A binding site built from helices poses a problem of fit. On the mitochondrial import inner membrane translocase subunit Tim8 B, greasy phenylalanine, leucine and isoleucine side chains lie among polar threonines and glutamines. A binder has to cover the first kind without stranding the second away from water.

The target sequence was: MAELGEADEAELQRLVAAEQQKAQFTAQVHHFMELCWDKCVEKPGNRLDSRTENCLSSCVDRFIDTTLAITSRFAQIVQKGGQ

The starting binder was this nanobody (VHH): QVQLQESGGGLVQPGGSLTLSCAASGYTGNIIAMGWFRQAPGKENEGVAAIGYLGGDLTYADSVKGRFTISRDNAKDTVYLRMNSLKPEDTAIYYCASVTLDPEKGPGDYYWGQGTQVTVSS

Here is the predicted structure of the unmutated complex.
């Protein structure tokens, strides 16, 4: 079977890197969901009521927002220091 | 606790290339961003590049844009800095840094490596 050329190998490496970034993002969100599960779910069960679903959604949203804020400040420090 | 170990520094001629590595160990699951800083002799510490774990946003200092590339290997908890078209003004000790978010304590302090020397000299 013919191998890909160097340009095609570079394109494949970019596609693989993009998939790895998606996997990293998904893993971080899953970690937040696990943490929020422990905070919001009191009883084991097969379904969630709307109060528990709202708790989970709000908790995950707060972790995402906090992460983005901290990451943005870190990026500002890297680029030229914060204001 | 997170420990960071840099490697890959050395002596290179102007126009050359180097790739730095930063391996994280310890409680790395709480890391939310990593980056590179540098300090030249007699100068202040300056940022070089950063990568955010959520969303993958990349940031570069203006002085290195187009020449340096930060990347992350999620399988190894390792971040890289590929440095191309090196100039004498890139000579510095390069430090890796990480930022964490603890689920109980919130944002932690930054964790720093020991540094790796990069010297660009003709």
């Amino acid at each position: 079977m013919a191998e890909l050329g160097e340009a095609d190998e570079a394109e494949l490496q970019r596609l693989v890197a993009a998939e790895q970034q998606k996997a990293q993002f998904t893993a971080q969100v899953h970690h937040f969901m696990e943490l929020c599960w422990d905070k919001c779910v009191e009883k084991p069960g097969n379904r969630l009521d709307s109060r528990t679903e709202n708790c989970l959604s709000s908790c995950v949203d707060r972790f995402i927002d906090t992460t983005l804020a901290i990451t943005s400040r870190f990026a500002q420090i890297v680029q030229k220091g914060g204001q | 606790q997170v420990q960071l170990q840099e490697s890959g520094g050395g002596l290179v001629q102007p126009g050359g290339s180097l790739t730095l590595s930063c391996a994280a160990s310890g409680y790395t699951g709480n890391i939310i961003a990593m980056g590179w800083f540098r300090q030249a002799p007699g100068k202040e510490n300056e940022g070089v590049a950063a990568i955010g774990y959520l969303g993958g946003d990349l940031t570069y200092a203006d002085s290195v844009k187009g020449r340096f590339t930060i990347s992350r290997d999620n399988a190894k908890d390792t971040v890289y800095l590929r440095m191309n078209s090196l100039k004498p003004e890139d000579t510095a000790i390069y430090y890796c840094a990480s930022v964490t978010l603890d689920p109980e304590k919130g944002p932690g302090d930054y964790y720093w490596g020991q540094g790796t020397q990069v010297t660009v000299s003709s």

Residues are numbered sequentially along each chain, without an antibody numbering scheme. All structures and binding outcomes here are computed predictions, with no affinity measurements behind them.

At the start, the binder's CDR1 loop lay against the target's Thr67, Ile70 and Phe74. CDR2 reached from target Phe25 to Gln79, CDR3 touched Leu35, Phe63 and Ile70, and framework residues helped surround Phe74. Each round altered the running best, initially this nanobody.

## Round 1: Positions 32, 59 and 103

Methionine in place of Ile32, isoleucine in place of Thr59 and glycine in place of Pro103 sent computed binding far down. The original residues had touched the target's Thr67 and Ile70, Ala75 and Gln79, and Leu35 and Phe63, respectively. The variant could not be placed reliably on the target, leaving no basis for blaming any one replacement.

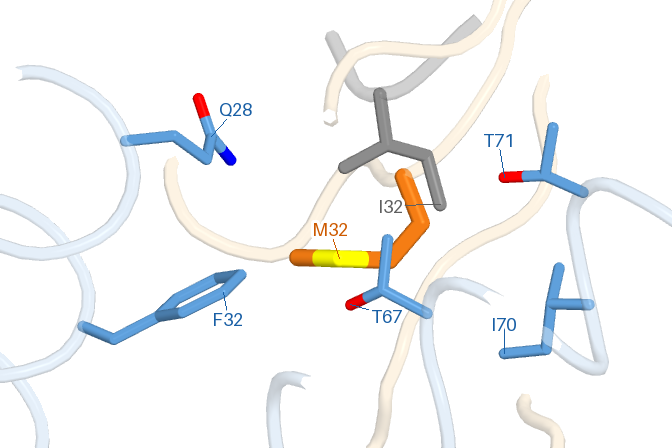
Methionine in place of Ile32 near target Thr67, Ile70 and Thr71, with the old side chain gray, the new one orange and target residues blue. Each close-up shows one of several predicted models, with close polar atoms joined by dashes; a bond that most other predictions lack is treated as absent in the text.

## Round 2: Position 32

Valine in place of Ile32 came out ahead in the prediction and became the running best. Valine kept the CDR1 contacts with target Thr67 and Ile70 and added Thr71. The binder's Ala33 also reached Thr71, while its Asn30 and Gly55 gained hydrogen bonds to target His31 and Gln21. The shorter side chain may have let the loops settle closer, though CDR3 lost some contact.

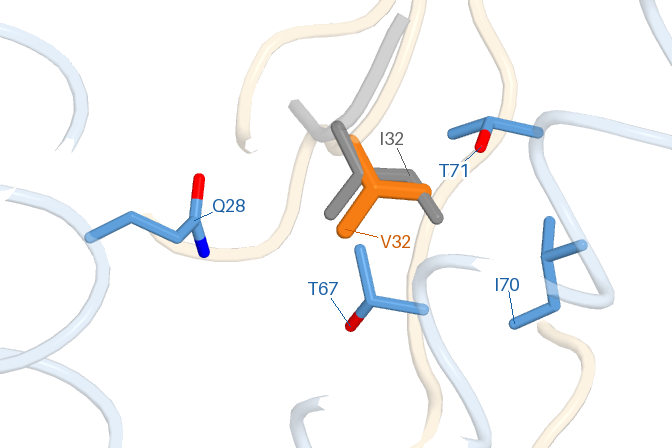
Valine in place of Ile32, with target Thr67, Ile70 and Thr71.

## Round 3: Positions 29 and 53

Arginine in place of Gly29 and phenylalanine in place of Tyr53 together outperformed in silico, and both were carried forward. In CDR1, glycine had offered target His31 only a backbone hydrogen bond. Arginine lay against that histidine, hydrogen-bonded to it and formed a salt bridge with target Glu34. In CDR2, either ring at 53 only grazed target Gln24 and Gln28. Arginine made the more visible change, but its share of the gain was not isolated.

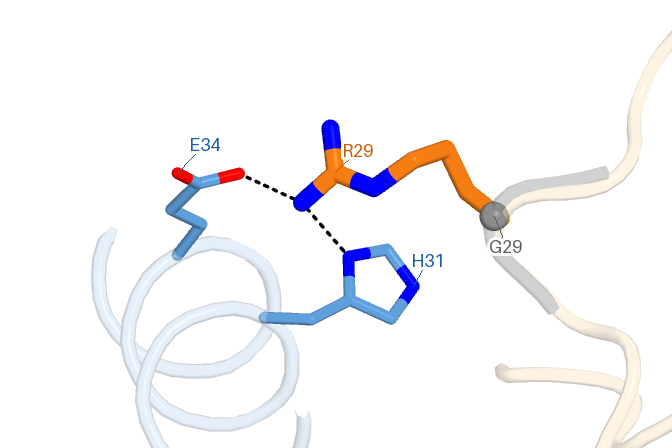
Arginine in place of Gly29, with target His31 and Glu34.

## Round 4: Positions 106 and 107

Leucine in place of Gly106 and glutamate in place of Pro107, both in CDR3, left computed binding about level and were not kept. Leucine reached target Arg62 and Phe63, while glutamate, like proline, only brushed Ile70. The binder's Val32 and Ala33 lost contact with target Thr71, perhaps offsetting the new packing.

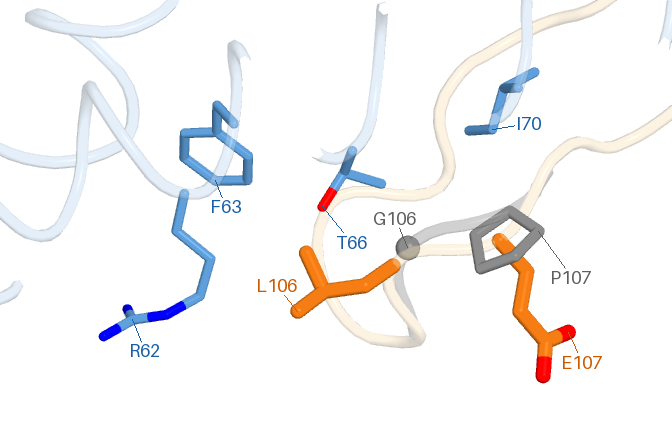
Leucine in place of Gly106 and glutamate in place of Pro107, with target Arg62, Phe63, Thr66 and Ile70.

## Round 5: Position 106

Leucine in place of Gly106, on its own, was computed to be unfavorable. This time it merely skimmed target Thr66 and Ile70, as glycine had, and binder contacts with Thr71 and Ile64 were lost. Leucine's reach toward target Arg62 and Phe63 apparently depended on the neighboring replacement.

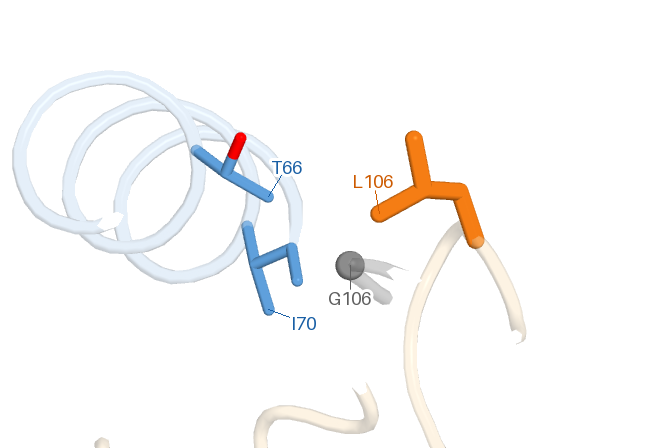
Leucine in place of Gly106 near target Thr66 and Ile70, with the old binder laid onto the new pose.

## Round 6: Positions 30, 33 and 59

With glutamine in place of Asn30, isoleucine in place of Ala33 and methionine in place of Thr59, the design came out far behind in the prediction. The originals had hydrogen-bonded to target His31, nestled against Thr71 and Phe74, and touched Ala75 and Gln79, respectively. All the replacements were larger, so crowding was plausible, but no trustworthy pose emerged to show it.

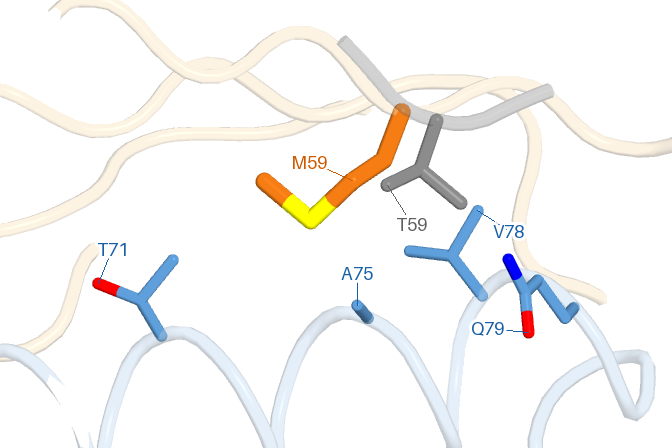
Methionine in place of Thr59, with target Thr71, Ala75, Val78 and Gln79.

## Round 7: Position 54

Arginine in place of Leu54 underperformed badly in silico. This CDR2 leucine had sat among target Phe25, Gln28, Ile64, Thr67 and Leu68, with its backbone hydrogen-bonded to Gln21. Arginine retained only Ile64 and Thr67. A long, charged side chain probably suited this largely nonpolar pocket poorly.

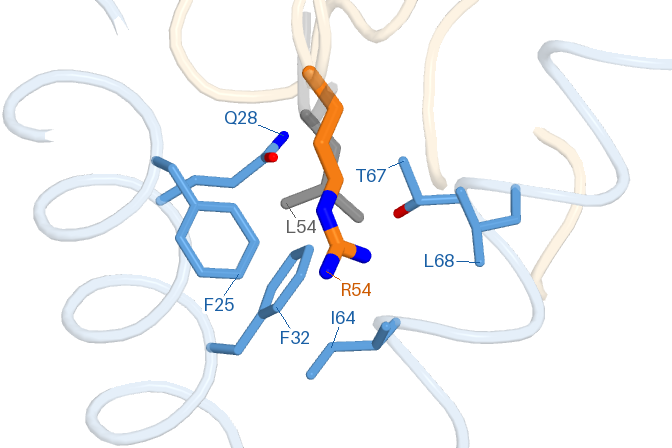
Arginine in place of Leu54, with target Phe25, Gln28, Ile64, Thr67 and Leu68.

## Round 8: Position 107

Glutamate in place of Pro107 made little difference to computed binding and was set aside. Both side chains stayed at the fringe of target Ile70. Nearby, the binder's Pro103 traded target Leu35 for Phe63, and its Val32 and Leu101 slipped off Ile70.

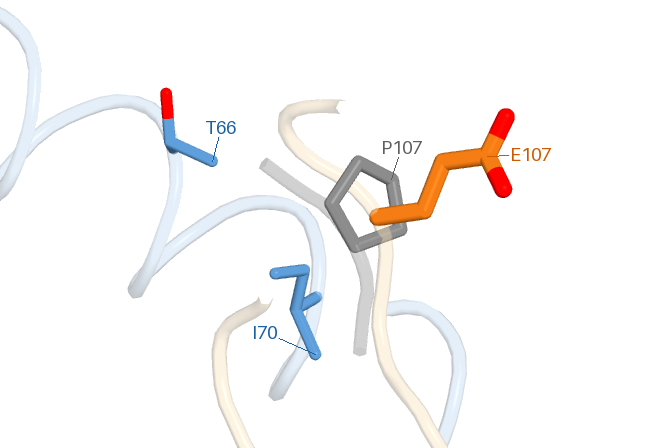
Glutamate in place of Pro107, with target Thr66 and Ile70.

## Round 9: Positions 53 and 103

Computed binding went sharply down with serine in place of Phe53 and tyrosine in place of Pro103. Position 53 remained peripheral. Tyrosine kept proline's contact with target Leu35, added Phe63 and hydrogen-bonded to His31, but the backbone bond to Lys39 disappeared. The binder's Asn30 and Leu54 also lost hydrogen bonds. Removing proline may have loosened CDR3, though serine could have contributed too.

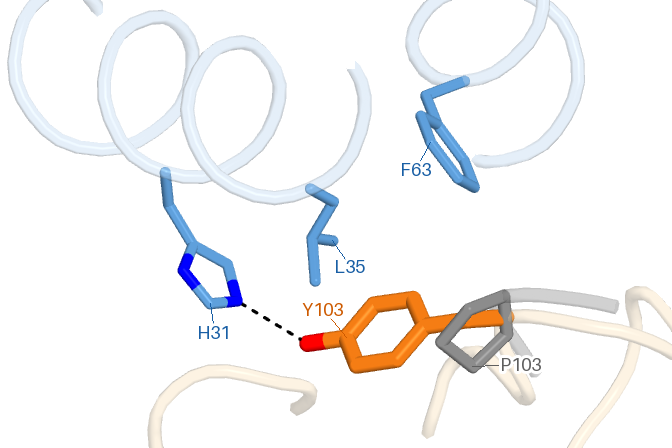
Tyrosine in place of Pro103, with target His31, Leu35 and Phe63.

## Round 10: Positions 55, 106 and 107

Leucine in place of Gly55, leucine in place of Gly106 and glutamate in place of Pro107 were together computed to be favorable, and all entered the running best. In CDR2, Leu55 exchanged glycine's backbone bond to target Gln21 for contact with Phe25 and Leu68. Leu106 again reached target Arg62 and Phe63, while Glu107 stayed marginal. Since the CDR3 pair had been neutral in round 4, the replacement at 55 appeared to tip the balance.

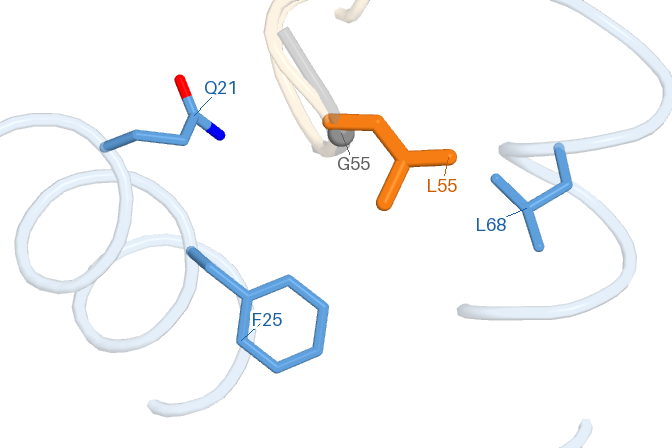
Leucine in place of Gly55, with target Gln21, Phe25 and Leu68.

## Round 11: Position 55

Valine in place of Leu55 finished about even in the prediction, so leucine stayed. Valine gave up target Phe25 and Leu68 but restored the backbone bond to Gln21. The two arrangements seemed to be of similar value.

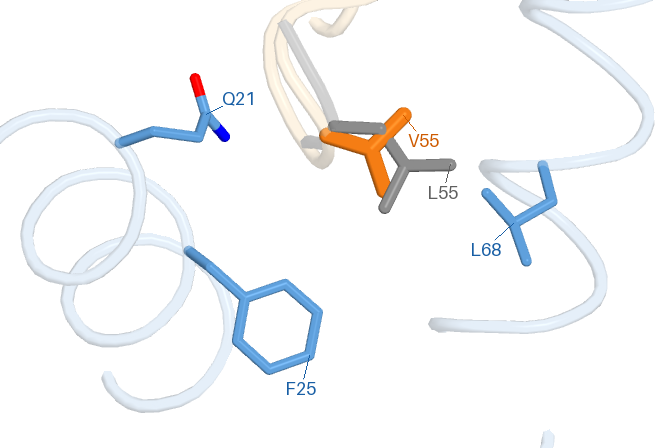
Valine in place of Leu55, with target Gln21, Phe25 and Leu68.

## Round 12: Position 29

Histidine in place of Arg29 left computed binding essentially unchanged and was not adopted. It still rested against target His31 and hydrogen-bonded to it through the backbone, but the salt bridge to Glu34 was gone. That exposed charge pair probably contributed little, as often happens where water competes.

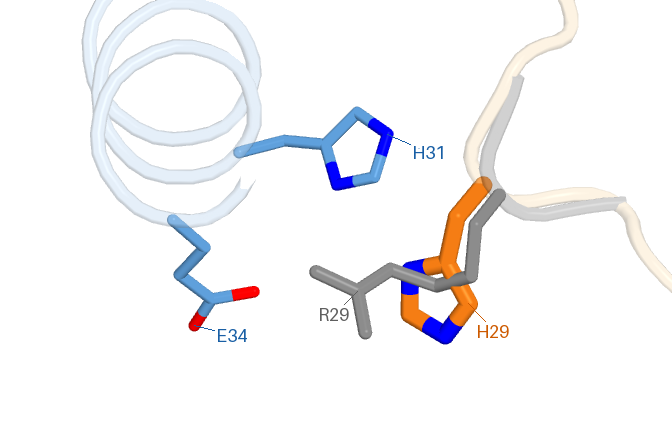
Histidine in place of Arg29, with target His31 and Glu34.

## Round 13: Positions 54 and 108

Tyrosine in place of Leu54 and alanine in place of Gly108 came out behind in the prediction. Tyrosine kept leucine's contacts and added target Ile64, while alanine in CDR3 pressed closer to Ile70. However, the binder's Val32 and Ala33 left target Thr71, and its Leu55 left Phe25. Added bulk at either position may have displaced neighboring residues.

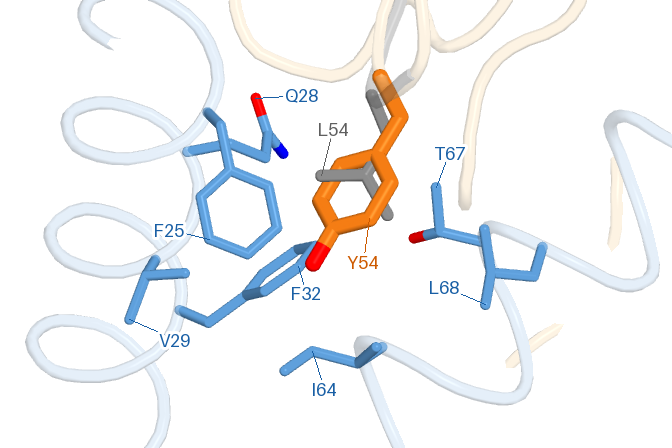
Tyrosine in place of Leu54, with target Phe25, Gln28, Ile64, Thr67 and Leu68.

## Round 14: Positions 29, 32 and 58

Glutamate in place of Arg29, isoleucine in place of Val32 and threonine in place of Leu58 performed about the same in silico, and none was retained. Glutamate lost arginine's bonds to target His31 and Glu34, again suggesting they were dispensable. Isoleucine touched target Ile70 as well as Thr67 and Thr71, and position 58 made no lasting contact either way. Valine's earlier advantage may have depended on context, or been masked here.

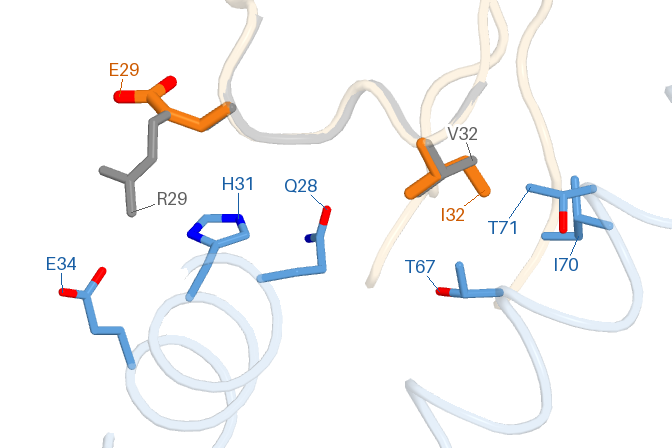
Isoleucine in place of Val32 and glutamate in place of Arg29, with target His31, Glu34, Thr67, Ile70 and Thr71.

## Round 15: Positions 27, 33 and 103

Serine in place of Tyr27, phenylalanine in place of Ala33 and isoleucine in place of Pro103 were computed to be strongly unfavorable. Position 27 stayed off the interface, and isoleucine added target Leu35 to proline's Phe63 contact. Phenylalanine still touched target Thr71 and Phe74, but the binder's Phe37, Ala50 and Ala97 all lost Phe74. The new ring may have crowded them out, although its effect could not be separated from the other replacements.

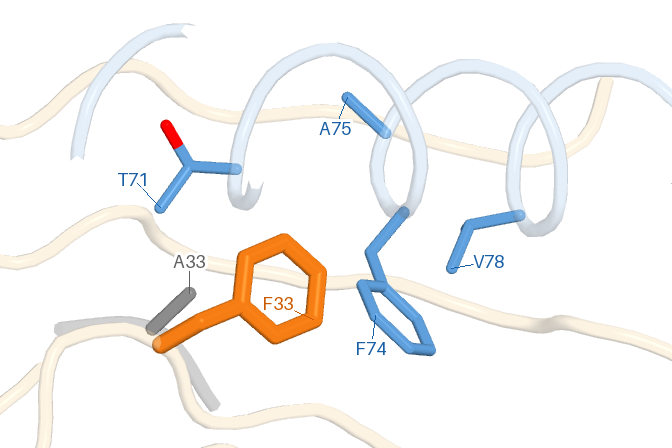
Phenylalanine in place of Ala33, with target Thr71, Phe74, Ala75 and Val78.

## Round 16: Positions 50, 53 and 106

Valine in place of Ala50, serine in place of Phe53 and valine in place of Leu106 lowered computed binding. In CDR2, Val50 added target Ala75 to alanine's Phe74 and Val78 contacts, but framework Phe37 lost Val78. Ser53 stayed at the rim, and Val106 fell short of target Arg62 and Phe63. Either crowding at 50 or lost reach at 106 could have mattered.

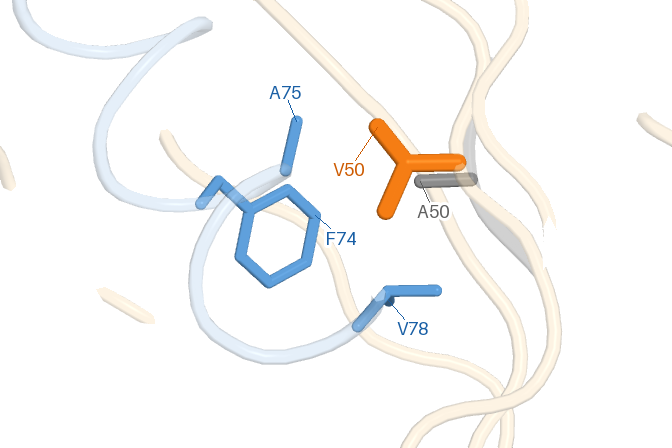
Valine in place of Ala50, with target Phe74, Ala75 and Val78.

## Round 17: Position 55

Alanine in place of Leu55 roughly tied in the prediction, leaving the running best unchanged. Like valine, it swapped target Phe25 and Leu68 for the backbone bond to Gln21. Leucine's packing therefore could not by itself explain round 10. Any of these side chains might steady the loop relative to glycine, but the contacts did not settle the question.

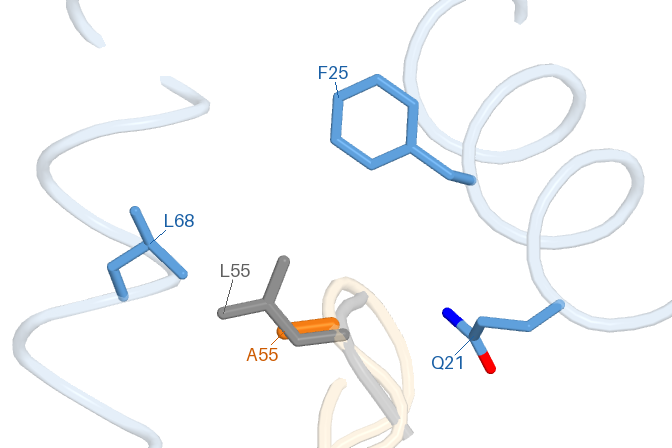
Alanine in place of Leu55, with target Gln21, Phe25 and Leu68.

## Round 18: Positions 54 and 59

Tryptophan in place of Leu54 and glutamine in place of Thr59 fell far behind in silico. Tryptophan gained target Phe32 and Ile64 but lost Leu68, while glutamine kept threonine's contacts and added a hydrogen bond to Gln79. Meanwhile, CDR1 lost contact with target Thr71, and the binder's Arg29 lost its hydrogen bond to His31. The larger residues may have pushed that loop out of position.

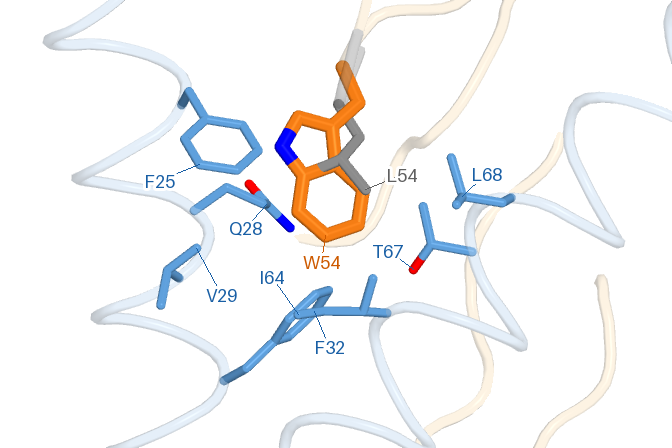
Tryptophan in place of Leu54, with target Phe25, Gln28, Phe32, Ile64, Thr67 and Leu68.

## What this target wants

The best design overall came from round 10, carrying Arg29, Val32, Phe53, Leu55, Leu106 and Glu107. Its computed binding was far above that of the start, and its interface was modelled with confidence.

Its sequence was: QVQLQESGGGLVQPGGSLTLSCAASGYTRNIVAMGWFRQAPGKENEGVAAIGFLLGDLTYADSVKGRFTISRDNAKDTVYLRMNSLKPEDTAIYYCASVTLDPEKLEGDYYWGQGTQVTVSS

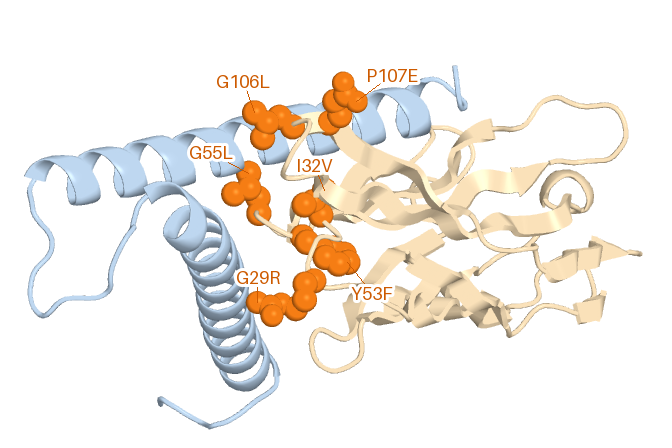
The whole final complex, with the target pale blue, the binder pale orange and side chains that differ from the start as orange spheres.

The predictions favored a snug nonpolar fit around the target's Phe74, supplied by the binder's Ala33, Phe37, Ala50, Ala97, Val99 and Tyr110. They also favored leucine at binder position 54, in the pocket lined by target Phe25, Thr67 and Leu68, and a compact branched residue at 32 against Thr67 and Thr71. The binder's Leu101 and Pro103 covered target Phe63, joined by Leu106 when glutamate sat at 107.

The edges were more forgiving. Binder position 55 accepted leucine, valine or alanine, and position 29 did not need its salt bridge for computed binding to hold. Asn30, Arg72 and Asn74 of the binder supplied hydrogen bonds to the target's His31 and Gln24.

The predictions argued most directly against arginine at binder position 54. Designs also fell behind whenever they put an aromatic ring there, enlarged Ala33 or Ala50, or replaced Thr59 or Pro103, though those replacements always came with others. Extra contacts from a bigger side chain were a poor guide, and the models favored filling the available space while leaving the neighboring residues seated.